Target, the transcriptional repressor NrdR from bacteria: MFCPFCNHRDSRVLESRLTGEKSVRRRRQCEQCDKRFTTYERVEIVQFLVVKRSGSREPYMREKLRAGLTRAVSKTKITAEQIDDLVDSLENELASLGKREVPSTLLGEFALARLRNLDEVAYVRFACVYRQFRSIEDFIVELNTLKDTKTLLSHTEAEEATVSSA

Starting binder, a 79-residue minibinder: QFSEEIQKIYEKLMKDEKGRILLENVDFAAEVFQERGMEVTEERLRRLVIALANYFGGISDEQIEEVFEVLFSKFILNQ

A model of the two together, with the target as the first chain:
């Protein structure tokens, strides 16, 4: 693991611990500059291309998806650990499809489906960031579509909750 | 910077969960669109406030106007 400060190749591990189901967090010290840094190690279980809306292809990058999610959950109750669990679950579902290429829209929908159950605000924010609407008007149209679906689900859930509480 | 009147409206909105949710999410969306080079006009801002208010539900017409006034001050007047 190259040192992020001086690019030296060798470092010693000071501490290791499991974080989530698929990651090992390691605290390292560079053998050249003695500065300390943290690395995360995980088995790469998802190897596919993301097909962008433009038609171009790029490798799936966990960090890119995680960054978009992190922005969407800003000022919500969602923790970084919940984001990592969401991404792990999403990656497992993608792996089960067995496809070499996945549309970016499908990737976004898998994330949105999981966010809907965690936090309504994060759901809307992620949709705003991830779908790259061409105009504000297109986003407003999408909100109306999402509202129609949300109204059906919320009506059912609210009726069940209200009856149970009464 | 908000005027004294707008600051009072902002503080009132932030005390109510639904007002806060609407304010923060219209602000987030408008900032995302500005970052992408889309112009946030008065008409677009008003439509965005109304669309998100309808989406979240439980937001009064008074709160819709209050959120619009605060964000109009931020995105249109204060640049």
């Amino acid at each position: 693991m190259f040192c992020p400060f001086c690019n030296h190749r060798d470092s010693r591990v000071l501490e290791s611990r499991l974080t989530g189901e698929k990651s090992v967090r390691r605290r390292r010290q560079c053998e050249q500059c003695d500065k300390r840094f943290t690395t995360y190690e995980r088995v790469e279980i998802v190897q596919f291309l993301v097909v962008k809306r433009s038609g171009s292809r790029e490798p799936y990058m966990r960090e890119k998806l995680r960054a978009g999610l992190t922005r969407a959950v800003s000022k919500t109750k969602i923790t970084a650990e919940q984001i990592d669990d969401l991404v792990d679950s999403l990656e497992n579902e993608l792996a089960s499809l067995g496809k070499r290429e996945v549309p970016s829209t499908l990737l976004g929908e898998f994330a949105l489906a999981r966010l809907r159950n965690l936090d309504e605000v994060a759901y809307v924010r992620f949709a705003c960031v991830y779908r790259q609407f061409r105009s504000i008007e297109d986003f407003i149209v999408e909100l109306n579509t999402l509202k129609d679906t949300k109204t059906l689900l919320s009506h059912t859930e609210a009726e069940e909750a209200t009856v149970s509480s009464a | 910077q908000f005027s004294e009147e707008i600051q009072k409206i902002y503080e009132k909105l932030m005390k109510d969960e639904k007002g806060r949710i609407l304010l923060e999410n219209v602000d987030f969306a408008a900032e995302v669109f500005q970052e992408r080079g889309m112009e946030v006009t008065e008409e677009r801002l008003r439509r965005l406030v109304i669309a998100l208010a309808n989406y979240f539900g439980g937001i009064s017409d008074e709160q819709i106007e209050e959120v619009f006034e605060v964000l109009f001050s931020k995105f249109i007047l204060n640049q």

All structures and outcomes here are computed predictions, not laboratory measurements.

## Design 1

What do V32Q and F33L do in the binder's second helix?

Result: The design is predicted to bind more weakly than its parent, the starting binder. Q32 still meets target C128, while L33 keeps target I136 and F139 but loses C128. Binder F28 and E35 also let go of target R71. A smaller, more polar pair probably suits this hydrophobic patch less well.

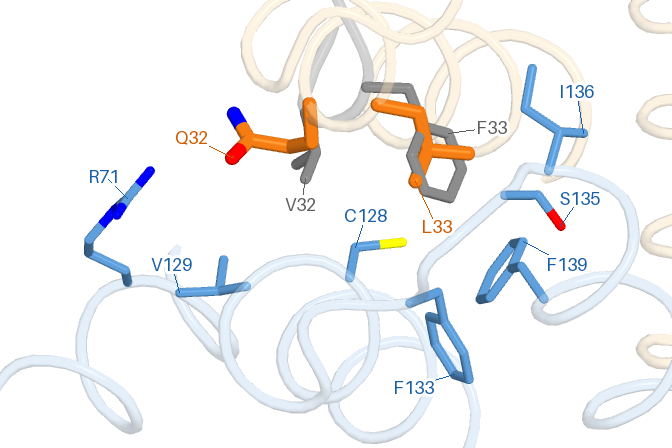
F33L and V32Q near target C128, I136 and F139, with old side chains gray, new ones orange and target residues blue. Each close-up shows one of several predicted models, with close polar atoms joined by dashes; only those that persist from model to model count as bonds in the text.

## Design 2

How does the binder respond to R36H in helix 2 and E39R in the following loop?

Result: Predicted affinity is essentially unchanged, and the parent stays. H36 remains against target Q132 but lacks the arginine's hydrogen bonds to the backbone of target C128 and V129. Position 39 only grazes target I136 with either charge.

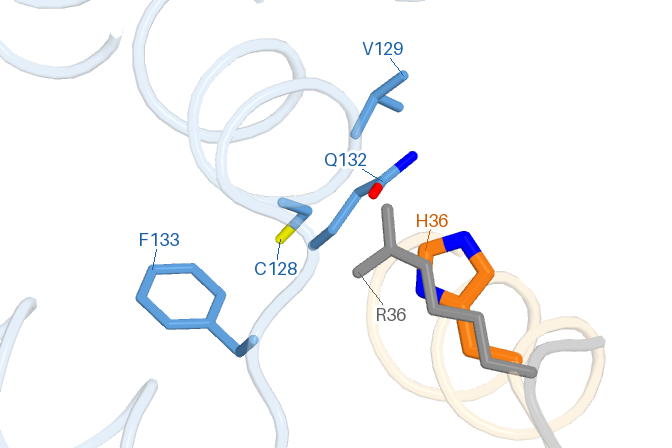
R36H beside target C128, V129, Q132 and F133.

## Design 3

What follows from E24Y in helix 2 and R44I in helix 3?

Result: The design ranks level with the parent and is not kept. Position 24 skims target R125 either way. I44 retains contact with target I136 but gives up the salt bridge to target E137, which suggests that this charge pair is dispensable.

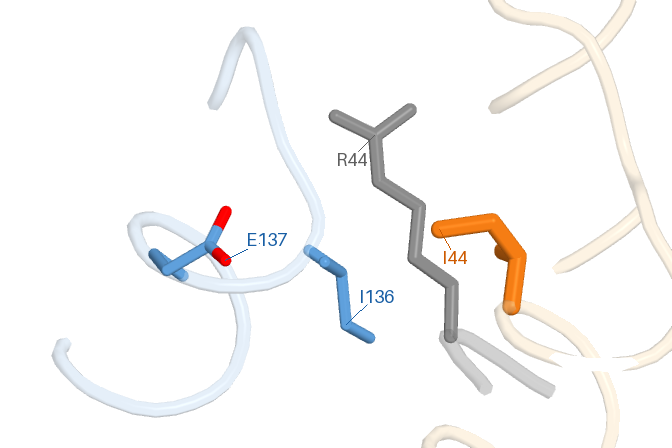
R44I with target I136 and E137.

## Design 4

What happens with R44K and L48Q, both in helix 3?

Result: Predicted affinity is lower, so both are dropped. K44 loses the salt bridge to target E137, and Q48 touches target I136 instead of F139. Since design 3 tolerated losing that bridge, the likelier cost is a polar amide replacing a leucine that lay against an aromatic ring.

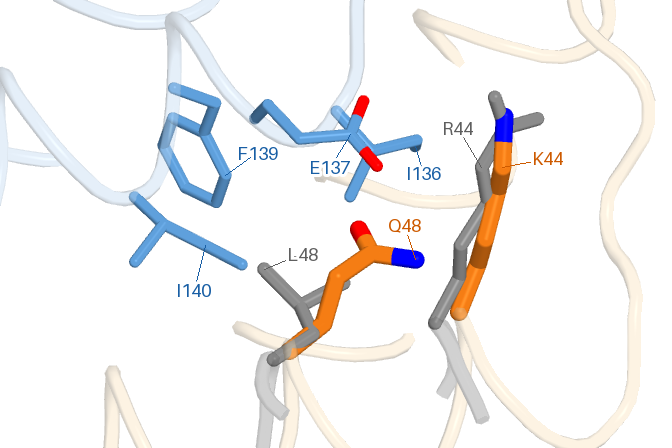
L48Q and R44K near target I136, E137, F139 and I140.

## Design 5

How do A29V and F33Y fare in helix 2?

Result: This pair ranks worse and is discarded. V29 makes fuller contact with target C128 and F139 than alanine did. Y33 leaves target C128, reaches F133 and hydrogen-bonds to the S135 backbone, while binder M38 loses target R134. The hydroxyl may pull the ring out of place, though neither mutation is tested alone.

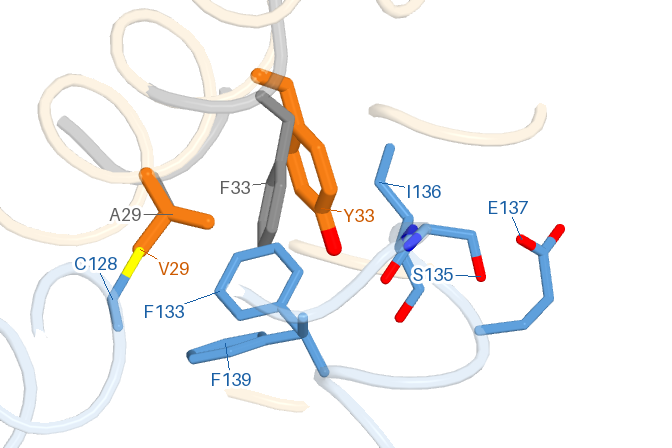
F33Y and A29V among target C128, F133, S135, I136 and F139.

## Design 6

What is the effect of A29N with E35S, also in helix 2?

Result: The binder is predicted to bind more weakly, and the parent remains. N29 sets a polar amide against target C128 and F139, where burial is probably costly. S35, short and uncharged, loses the salt bridge to target R71. Either change could contribute.

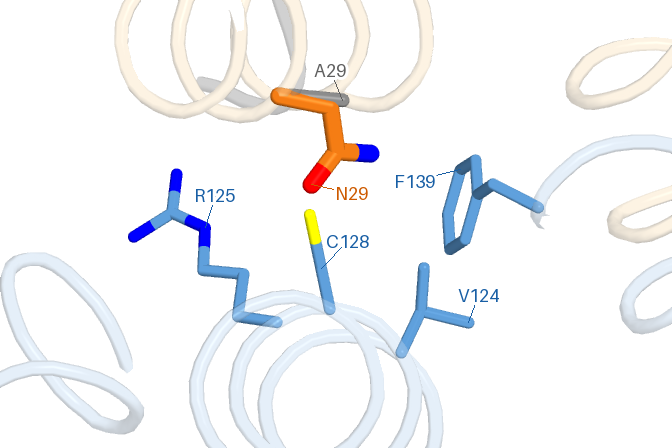
A29N facing target V124, R125, C128 and F139.

## Design 7

How does F28W in helix 2 combine with Y55S in helix 3?

Result: Predicted affinity falls, and neither is kept. W28 preserves the contacts with target R71, R125 and V129. Y55 lay against target Y123, V124, L143, L146 and K147, with a backbone hydrogen bond to K150, whereas serine merely brushes L143. Losing that broad aromatic surface is the probable cause.

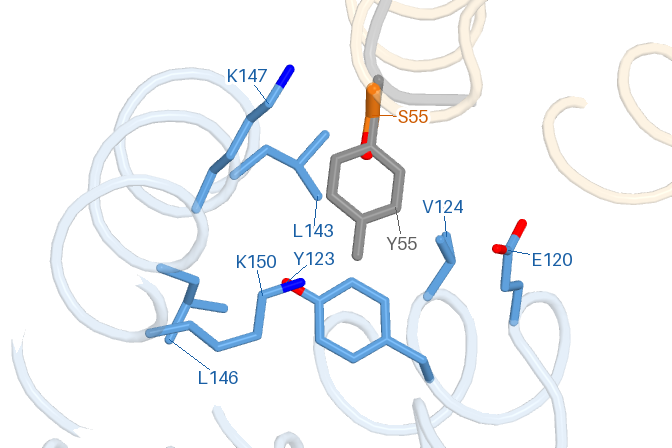
Y55S with target Y123, V124, L143, L146, K147 and K150.

## Design 8

What comes of L48F and L52S, a turn apart in helix 3?

Result: The design ranks below the parent and is set aside. F48 extends from target F139 to I140 and L143, but S52 all but loses the leucine's contact with target L143. The ring may fail to compensate for the missing leucine, or may itself be too bulky.

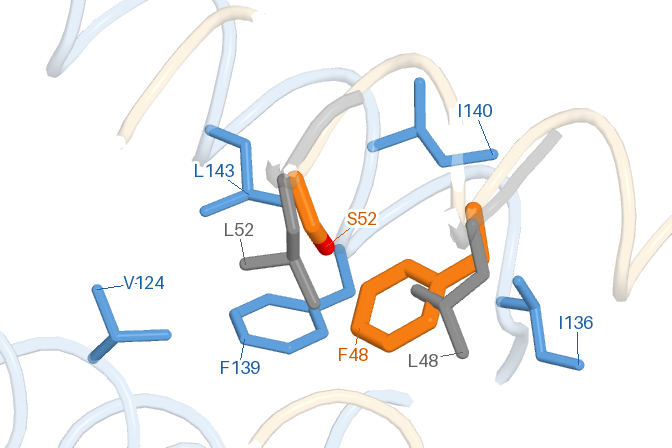
L48F and L52S opposite target F139, I140 and L143.

## Design 9

Where do F28L in helix 2 and L52V in helix 3 leave the binder?

Result: It is predicted to bind more weakly, so the parent stands. L28 keeps target R125 but loses R71 and V129, and V52 hardly reaches target L143. The salt bridge from binder E35 to target R71 also goes. Both replacements are hydrophobic, so size and shape appear to matter too.

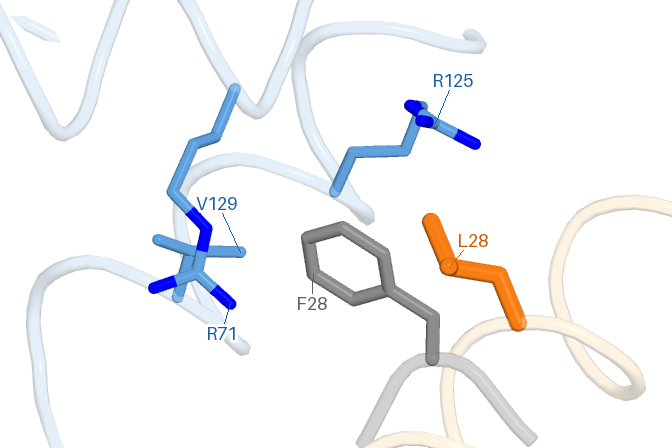
F28L beside target R71, R125 and V129.

## Design 10

What do R36L in helix 2 and A51K in helix 3 bring?

Result: Predicted affinity is far lower, and the pair is rejected. L36 cannot donate side-chain hydrogen bonds to the backbone of target C128 and V129, although design 2 lost these without evident harm. K51 places a long, charged side chain against target I140, where alanine sat. That mismatch may explain much of the drop.

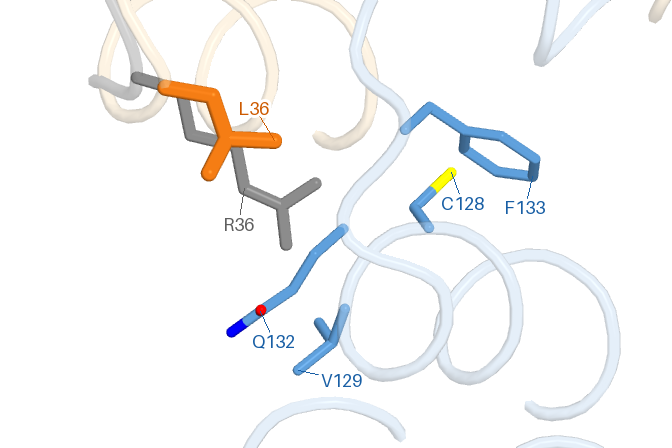
R36L near target C128, V129, Q132 and F133.

## Design 11

How do N25Q and E35D affect helix 2?

Result: The ranking hardly moves, and the parent is retained. Q25 keeps the hydrogen bond to target R125 and adds contact with target V121. The shorter D35 loses the salt bridge to target R71. Either the changes offset each other or neither matters much.

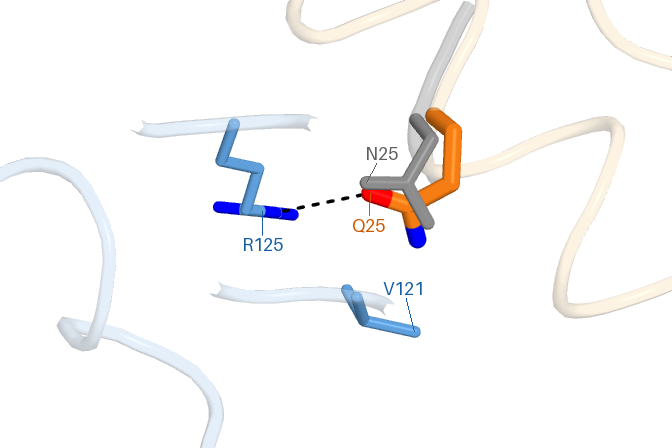
N25Q with target V121 and R125.

## Design 12

What happens when E24Q in helix 2 accompanies A51V in helix 3?

Result: The design ranks worse and goes no further. Q24, like the glutamate, only skirts target R125. V51 touches target L143 as well as I140, so lost contacts do not explain the outcome. Valine's branching may crowd the site or destabilize the helix.

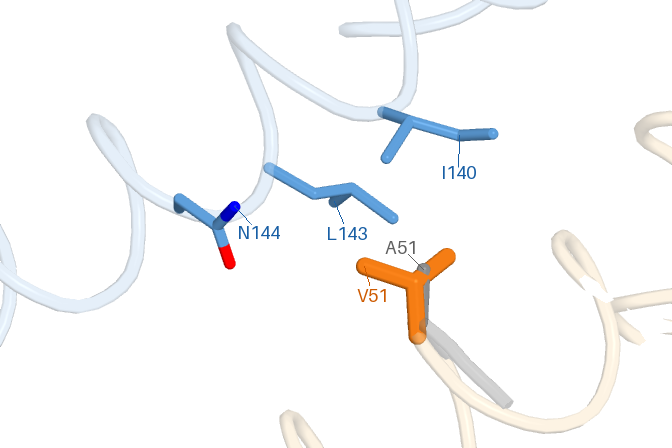
A51V facing target I140, L143 and N144.

## Design 13

How does the binder fare with V32D in helix 2 and F56L in helix 3?

Result: Weaker binding is predicted, and both are dropped. D32 gains a salt bridge to target R71 but puts a charge against C128, while binder R36 shifts its hydrogen bonding from the backbone of target C128 and V129 to F133. L56 loses the ring's contact with target V124. The new bridge apparently cannot offset these changes.

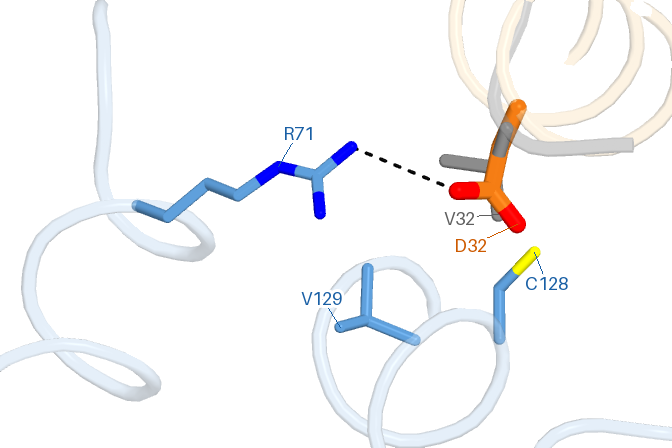
V32D with target R71, C128 and V129.

## Design 14

What does M38F, in the loop between helices 2 and 3, do alongside A51V?

Result: Predicted affinity is lower, leaving the parent in place. F38 keeps target R134 and S135 and adds I136, while V51 again meets target I140 and L143. The contacts offer no clear explanation, but valine's presence here and in design 12 casts suspicion on it.

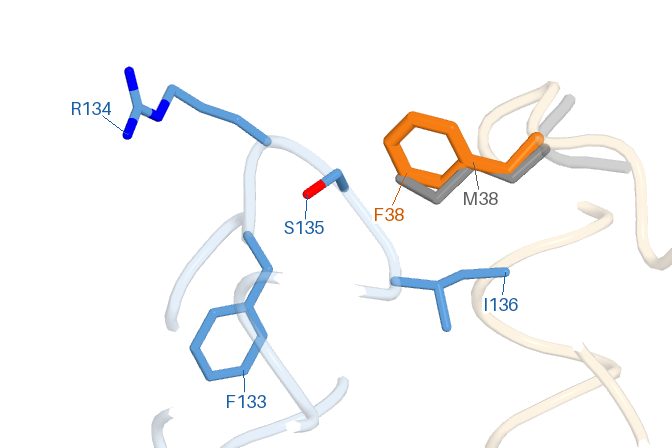
M38F against target F133, R134, S135 and I136.

## Design 15

What is the outcome of A29S in helix 2 with R44I in helix 3?

Result: The design ranks far worse and is discarded. No reliable bound arrangement emerges, so its contacts cannot be read. R44I was tolerated in design 3, which points tentatively to a polar serine facing target C128 and F139, or to the combination.

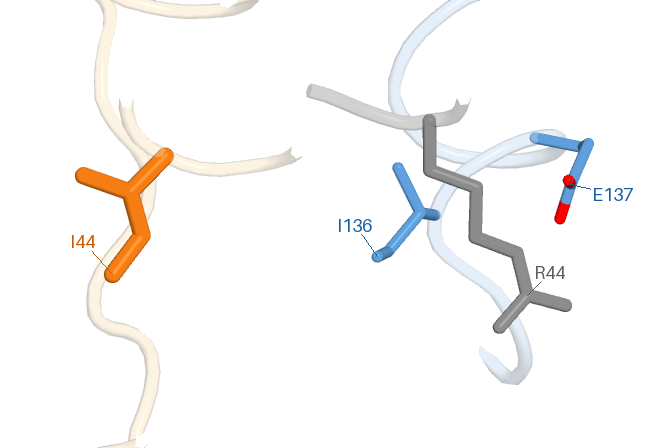
R44I, with the variant overlaid on the parent's pose, near target I136 and E137.

## Design 16

What do N25T and A29M do in helix 2?

Result: The design is predicted to bind more tightly and becomes the parent. T25 gives up the hydrogen bond to target R125. M29 lies against target V124, C128 and F139, a patch that alanine scarcely reached. Its long, flexible, nonpolar chain plausibly fills the space better than valine, asparagine or serine, though T25 may share the credit.

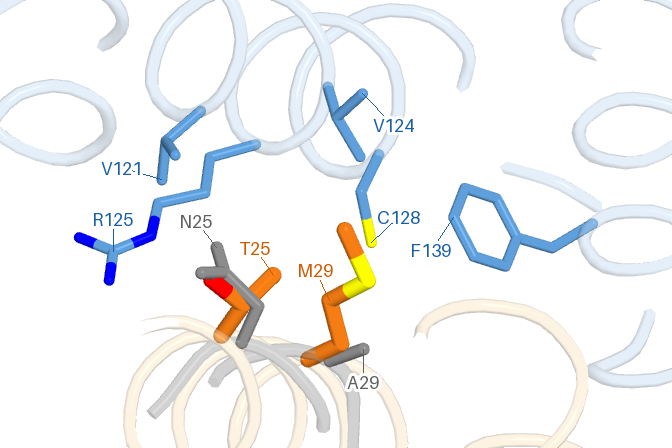
A29M and N25T among target V121, V124, R125, C128 and F139.

## Design 17

How do R36K in helix 2 and R47K in helix 3 change this parent?

Result: Predicted affinity is higher, and both are carried forward. K36 keeps the hydrogen bonds to the backbone of target C128 and V129, adds R131 and leaves Q132. Its ammonium group seems well suited to the carbonyls at the end of this target helix. K47 loses the salt bridge to target E137, and its share in the gain is unknown.

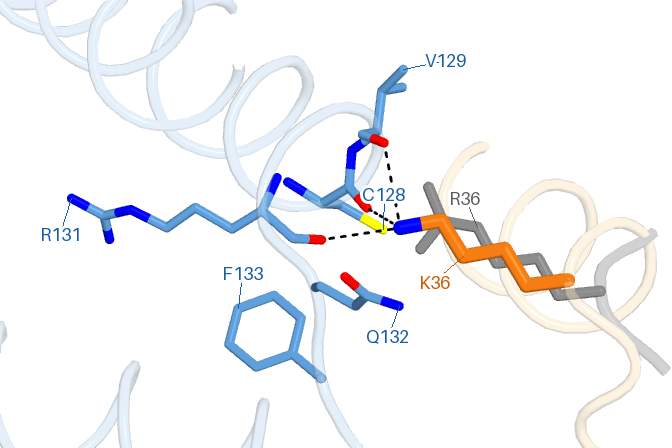
R36K beside target C128, V129, R131, Q132 and F133.

## Design 18

What about R44G in helix 3 with F75H in helix 4?

Result: The design ranks about the same, so the parent stays. G44 loses the salt bridge to target E137 and most contact with target I136, which binder V40 now touches. Position 75 has no consistent target contact with either side chain. Again, R44 looks dispensable.

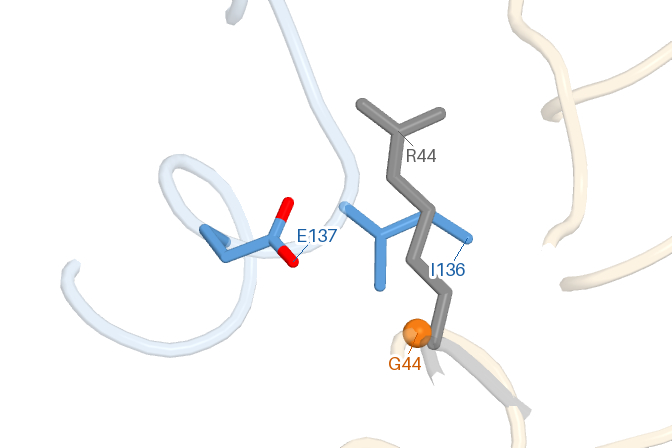
R44G near target I136 and E137.

## The final binder

The best overall is design 17, carrying N25T, A29M, R36K and R47K. It ranks far better than the starting binder, and its interface is predicted with confidence.

Final sequence: QFSEEIQKIYEKLMKDEKGRILLETVDFMAEVFQEKGMEVTEERLRKLVIALANYFGGISDEQIEEVFEVLFSKFILNQ

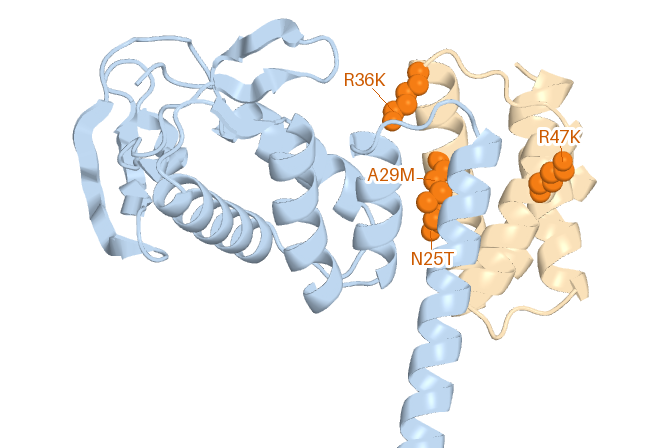
The final complex, with the target pale blue, the binder pale orange and side chains that differ from the start as orange spheres.

## What this target wants

The predictions favor generous nonpolar coverage of target V124, C128, V129, I136, F139 and L143. In binder helix 2, that means an aromatic ring at 28, methionine at 29, valine at 32 and phenylalanine at 33. In helix 3, it means leucines at 48 and 52 and aromatic rings at 55 and 56. Lysine at binder position 36 is favored for hydrogen bonding to the backbone of target C128, V129 and R131.

Salt bridges to target R71 and E137 seem less important, since designs that lose them can hold their rank. The predictions argue against polar residues at binder positions 29, 32 and 48, against shrinking 28, 33, 52, 55 or 56, and against replacing A51 with valine or lysine. Because mutations came in pairs, each of these preferences is an inference.